# Editing an antibody Fv against ribosomal protein bS16

The starting design is an antibody Fv whose heavy chain lies against strands of bS16, a protein of the bacterial small ribosomal subunit, while its light chain mainly meets a neighbouring loop. Every structure and outcome here comes from computation, not experiment.

Target sequence: MVRIRLTRAGAKKRPFYRVIVTDSRRPREGQFLDILGIYDPMQEPALVRIDPERAALWLGRGAQLSDTVKSLFSKVGITRTPSSPPKEQEGEQPFGREIHR

Starting design: VH: QVQLQETGGGLVQPGASMKLSCKASGFTFEFYDIYWVRQRPGQGLEWVAWIIPYNGQNDYNDKVKGRATITRDTSSNTAYLQMSSLTSEDTAVYYCARFSGPGFYWGQGTTVTVSS VL: DIVLTQTPLTLPVSPGQRATISCRASQSLFKYGQNYLQWYQQKPGQPPKLLVYWASNLESGVPARFSGSGSGTDFTLTIHPVEPEDFATYFCQQSLQTPRTFGGGTKLEIK

Numbering runs sequentially along each chain, not by an antibody scheme. Binder residues are marked heavy or light, and unmarked residues belong to the target.

In CDR-H1, heavy F31 rests on L36, G37, I38 and R49, and its backbone hydrogen-bonds to R18. Heavy E30 and heavy D33 form salt bridges with R49 and R18, respectively. In CDR-H2, heavy Y54 lies against F16 and I38 and hydrogen-bonds to D40, while heavy Q57 bonds to the backbone of A11. Light Y32 sits on R26 and P27, and light Y36 on Q31.

Each candidate is built from and compared with the template, meaning the best design so far.

## Light Y32D and light Q34T

What happens when CDR-L1 trades a ring for an acid and a glutamine for threonine?

The candidate ranks better and becomes the template. Light residue 32 leaves R26 and P27, light residue 34 leaves its faint contact with D23, and both now graze E29. The binder shifts, and heavy E30 loses contact with I38. An acid near E29 offers no obvious attraction, so these contacts do not explain the gain.

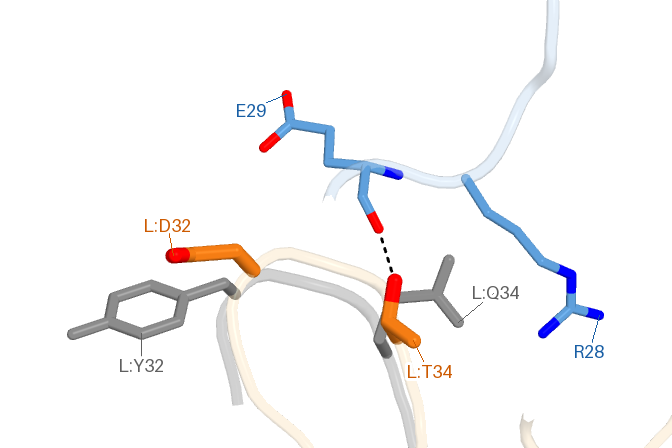
Light Y32D and light Q34T near R28 and E29, with the old binder overlaid on the new pose, old side chains gray, new ones orange and target residues blue. In every panel, a dashed line is a polar contact in that particular model; a bond that most other predictions lack is treated as absent in the text.

## Heavy Y54M and heavy G101V

How does the design fare with methionine for a CDR-H2 tyrosine and valine for a CDR-H3 glycine?

It is a far poorer predicted binder, so the template stays. Heavy Y54 in the template covers F16, I38 and L47 and bonds to D40, whereas heavy G101 only brushes F32. The candidate cannot be placed reliably. Methionine lacks both ring and hydroxyl, a plausible cause, though the valine may contribute.

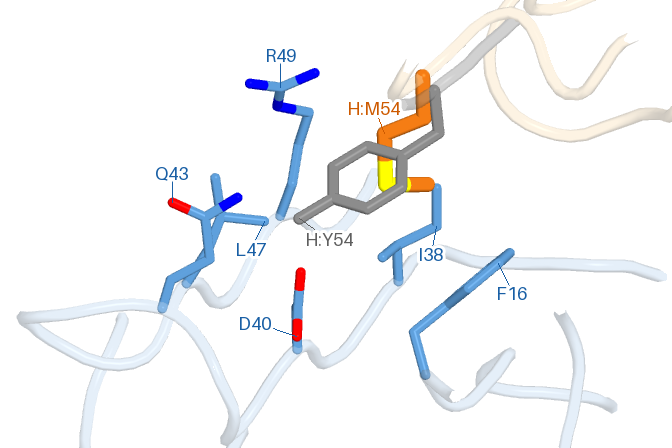
Heavy Y54M overlaid on the earlier pose, near F16, I38, D40 and L47.

## Heavy G56Y and heavy Q57Y

What do adjacent tyrosines do in CDR-H2?

The pair is predicted to be very harmful and is dropped. Heavy G56 has no stable target contact, but heavy Q57 fits against G10, A11 and R14 and bonds to the A11 backbone. No dependable pose emerges with the rings. They may crowd this target loop, or losing glycine may strain the binder's own turn.

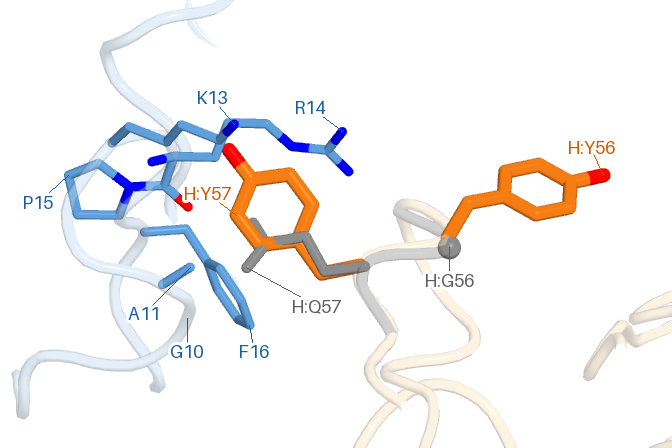
Heavy G56Y and heavy Q57Y overlaid on the earlier pose, near G10, A11, R14 and F16.

## Heavy E30D and heavy Y54W

Does it matter if an acid gets shorter and an aromatic ring larger?

These edits are expected to hurt badly, and neither is kept. In the template, heavy E30 pairs with R49 and heavy Y54 bonds to D40; the candidate's placement is uncertain. Aspartate may fall short of the arginine, and tryptophan cannot reproduce tyrosine's hydroxyl, but their effects cannot be separated here.

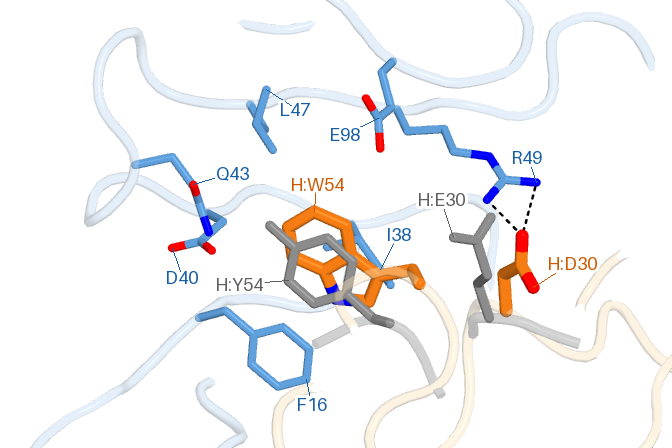
Heavy E30D and heavy Y54W with F16, I38, D40 and R49.

## Heavy F31Y

What does adding a hydroxyl to heavy F31 do?

This edit alone ranks far worse and is discarded. The phenylalanine lies on L36, G37 and I38, while the tyrosine version finds no trustworthy pose. That patch is largely nonpolar, so the hydroxyl may lack room or a partner to replace the water it sheds.

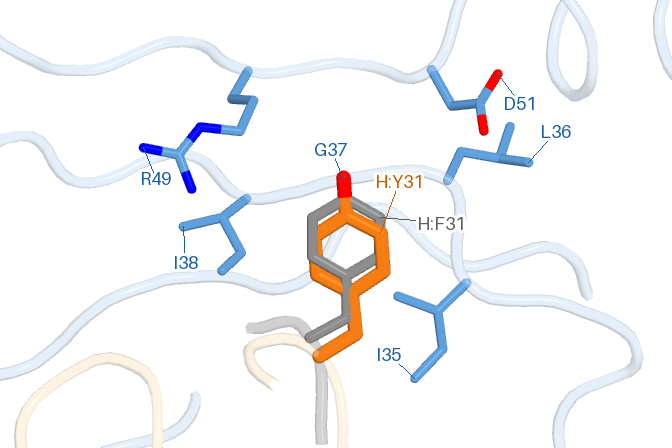
Heavy F31Y beside I35, L36, G37 and I38.

## Heavy S100T and heavy G101S

How do slightly larger side chains affect CDR-H3?

They give a better predicted binder, which becomes the template. Both original residues only skim F32. Heavy T100 still does, but heavy S101 now rests against it. As the pose adjusts, heavy E30 settles against R49 and light W54 against G30. A closer fit may explain the gain, though neither edit is tested alone.

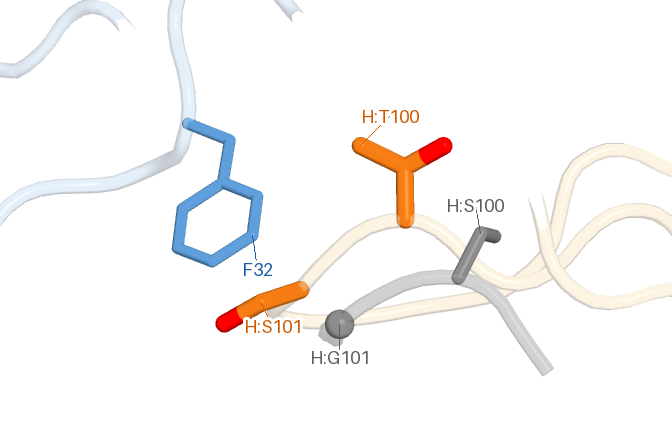
Heavy S100T and heavy G101S beside F32.

## Heavy F99V

What follows from shrinking a CDR-H3 phenylalanine to valine?

The edit is predicted to be helpful and is carried forward. Heavy F99 has no lasting target contact, and the valine merely grazes F32. The binder moves again, giving up the packing just gained by heavy E30 and light W54. The contacts do not account for the benefit, which may come indirectly from the loop's shape.

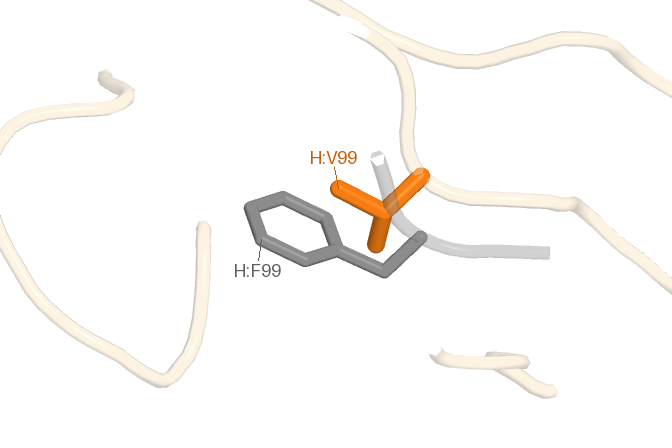
Heavy F99V, with no target residue near enough to draw.

## Heavy F31I and light Y36F

What if CDR-H1 swaps a ring for a branched chain while CDR-L1 loses a hydroxyl?

The candidate ranks far worse, leaving the template unchanged. Heavy F31 there spans I35 through I38 and reaches R49, and light Y36 touches P27 and bonds to the E29 backbone. The new contacts cannot be modelled reliably. Isoleucine lacks a flat face and phenylalanine cannot make that side-chain hydrogen bond, so either edit could be responsible.

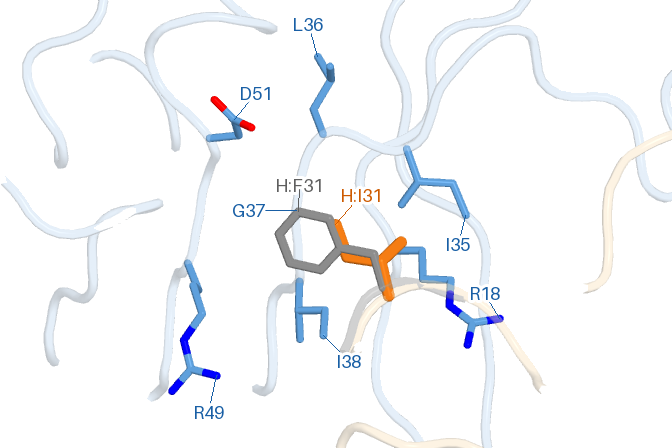
Heavy F31I overlaid on the earlier pose, near R18, I35, L36, G37 and I38.

## Light F30L

Does leucine in place of light F30 change anything?

It is predicted to be harmless, ranking about level, and the template is retained. Neither side chain keeps in contact with the target, which fits the unchanged outcome.

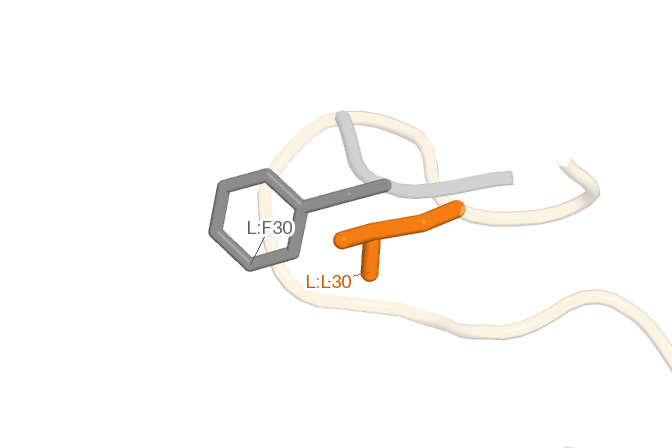
Light F30L, with no target residue within drawing range.

## Heavy Y54R

How does arginine fare in the position facing the acidic D40?

It makes a much poorer predicted binder and is set aside. A salt bridge is conceivable, but no convincing pose appears. Tyrosine bonds to D40 while laying its ring on F16 and I38. Together with the methionine and tryptophan candidates, this suggests that the site favors that particular pairing of ring and hydroxyl.

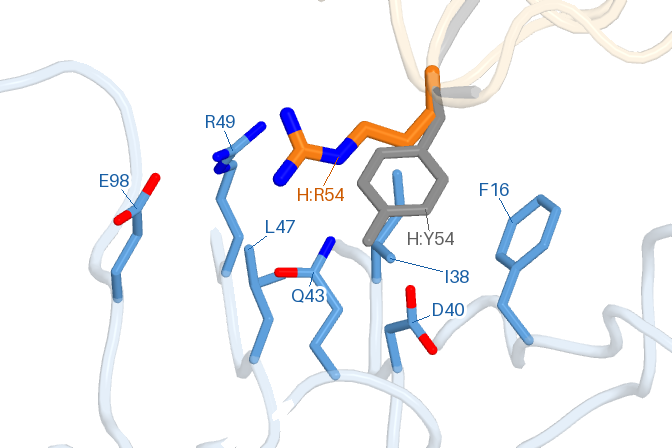
Heavy Y54R overlaid on the earlier pose, near F16, I38 and D40.

## Heavy F31Y and light Y36A

What happens when tyrosine at heavy 31 comes with alanine at light 36?

The combination is expected to hurt greatly and is not adopted. Heavy Y31 keeps the backbone bond to R18 and still covers I35 through I38, but no longer meets R49. Light A36 loses P27 and E29, and the shifted pose breaks the bond from heavy Y32 to D34. Since heavy F31Y ranks far worse alone, the alanine need not be the cause.

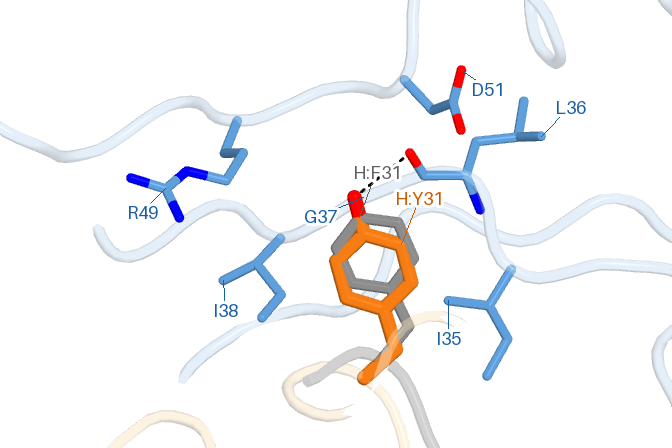
Heavy F31Y with I35, L36, G37, I38 and R49.

## Heavy Q57L and light Y36S

What comes of making heavy 57 nonpolar and light 36 small?

The result ranks worse, and the template stands. The pose shifts, with heavy L57 still against G10 and A11 but without glutamine's hydrogen bonds to the backbones of A11 and R14. Light S36 no longer holds P27 or E29. Either loss could matter.

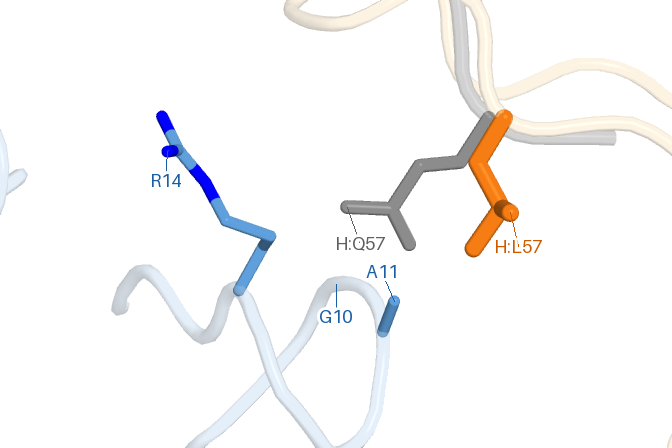
Heavy Q57L beside G10, A11 and R14.

## Heavy Q57V

How does valine do at heavy 57, with nothing else altered?

The edit is predicted to be harmful and is left behind. In a shifted pose, valine keeps only the contact with A11, losing G10 and the backbone bonds. Like the leucine candidate, this points to a need for a long polar side chain that can reach the loop's exposed backbone.

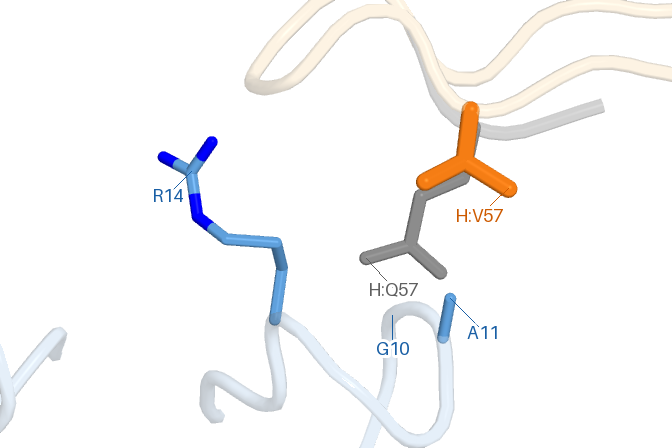
Heavy Q57V beside G10, A11 and R14.

## Heavy Y32W and light Y36E

What is the net effect of a larger ring in CDR-H1 and an acid in CDR-L1?

The ranking is about the same, so the template is kept. Heavy Y32 bonds to D34 and touches I35; in the shifted pose, tryptophan drops that bond but spreads across F32, D34 and I35. Light E36 loses P27 and E29. A gain may offset a loss, or both edits may matter little.

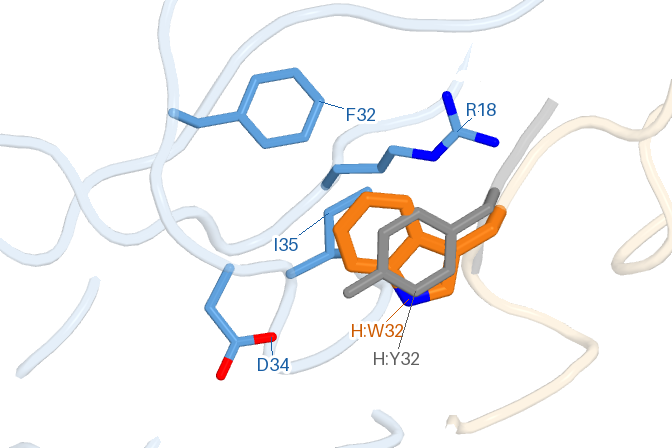
Heavy Y32W with R18, F32, D34 and I35.

## Heavy N55Y and heavy S101L

How does the interface respond to more bulk in both CDR-H2 and CDR-H3?

Predicted binding is far poorer, and both edits are dropped. Heavy N55 only brushes R14 and F16, but heavy S101 nestles against Q31 and F32 and bonds to the backbones of G30 and F32. The candidate has no well-defined placement. Leucine removes the hydroxyl and may not fit, although the tyrosine could also interfere.

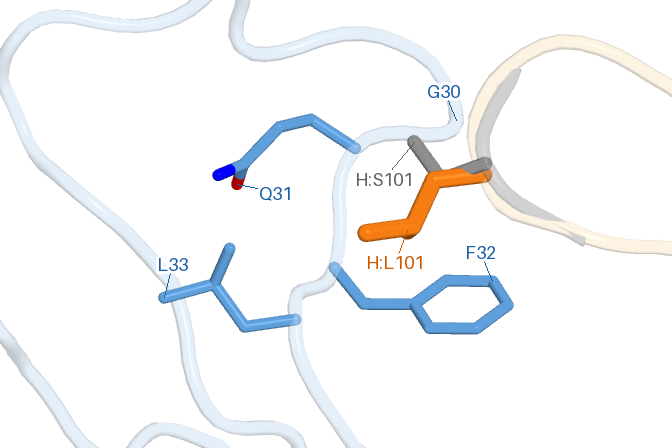
Heavy S101L overlaid on the earlier pose, near G30, Q31, F32 and L33.

## Heavy I52V and heavy T100A

What does trimming a side chain in each of those loops do?

This candidate ranks better and takes over as the template. Heavy V52 keeps the contact with F16, and heavy A100 skims E98 as well as F32. The larger changes lie elsewhere: as the binder shifts, heavy V2 meets H100, heavy R98 forms a salt bridge with E98, and heavy S101 bonds to the G96 backbone. The bonds from heavy Y32 to D34 and from heavy S101 to G30 disappear. Together, the smaller side chains may let the binder engage the target's C-terminal tail.

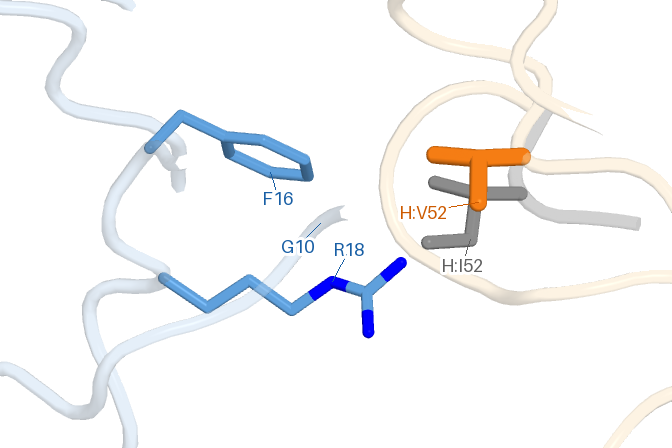
Heavy I52V near G10, F16 and R18.

## Light D32Y and light E59W

What if light 32 returns to tyrosine while a CDR-L2 acid becomes tryptophan?

The pair is predicted to be strongly harmful and is not kept. Light D32 only grazes P27 and R28, whereas the tyrosine rests on E29. Light W59 loses the glutamate's salt bridge with R97. The pose moves, bringing heavy Y32 to the I35 backbone and light T34 to P27, but undoing the new tail contacts of heavy V2, heavy R98 and heavy S101. A loosened hold on the tail is a likely cause, though neither edit is isolated.

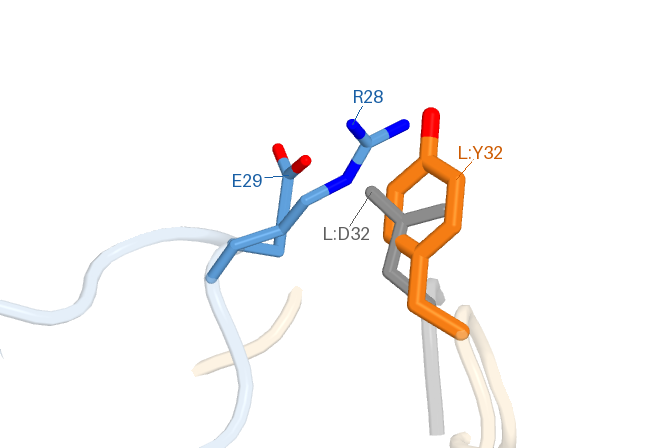
Light D32Y beside R28 and E29.

## The design with heavy I52V, F99V, S100A and G101S and light Y32D and Q34T

The best design overall is the template left by heavy I52V and heavy T100A. It ranks far better than the start, and its interface is predicted with confidence.

Final design: VH: QVQLQETGGGLVQPGASMKLSCKASGFTFEFYDIYWVRQRPGQGLEWVAWIVPYNGQNDYNDKVKGRATITRDTSSNTAYLQMSSLTSEDTAVYYCARVASPGFYWGQGTTVTVSS VL: DIVLTQTPLTLPVSPGQRATISCRASQSLFKDGTNYLQWYQQKPGQPPKLLVYWASNLESGVPARFSGSGSGTDFTLTIHPVEPEDFATYFCQQSLQTPRTFGGGTKLEIK

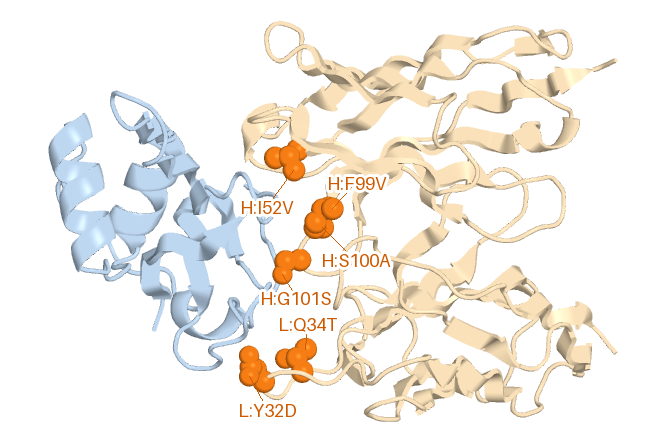
The whole final complex, with the target pale blue, the binder pale orange and side chains that differ from the start as orange spheres.

## What this target wants from a binder

On the target's strands, the predictions favor phenylalanine at heavy 31, over I35 through I38, and tyrosine at heavy 54, with its ring on F16 and I38 and a hydrogen bond to D40. At heavy 57 they favor glutamine, which reaches the backbones of A11 and R14. Single edits support each of these preferences. The acids at heavy 30 and heavy 33 keep their pairings with R49 and R18, though neither is tested alone.

In CDR-H3 the predictions favor small residues: valine at heavy 99 and, on evidence from paired edits, alanine at heavy 100 and serine at heavy 101, which bonds to both F32 and the tail. The favored pose also matches the tail's charges, with heavy R98 facing E98 and light E59 facing R97. In CDR-L1 it places polar groups along the target loop, with light K31 and light Y36 at E29 and light T34 at R28 and Q31.

The predictions argue against a hydroxyl at heavy 31, arginine at heavy 54 and nonpolar side chains at heavy 57. Less certainly, because the edits come in pairs, they also disfavor bulk at heavy 55, 56 and 101 and the loss of the acid at light 59.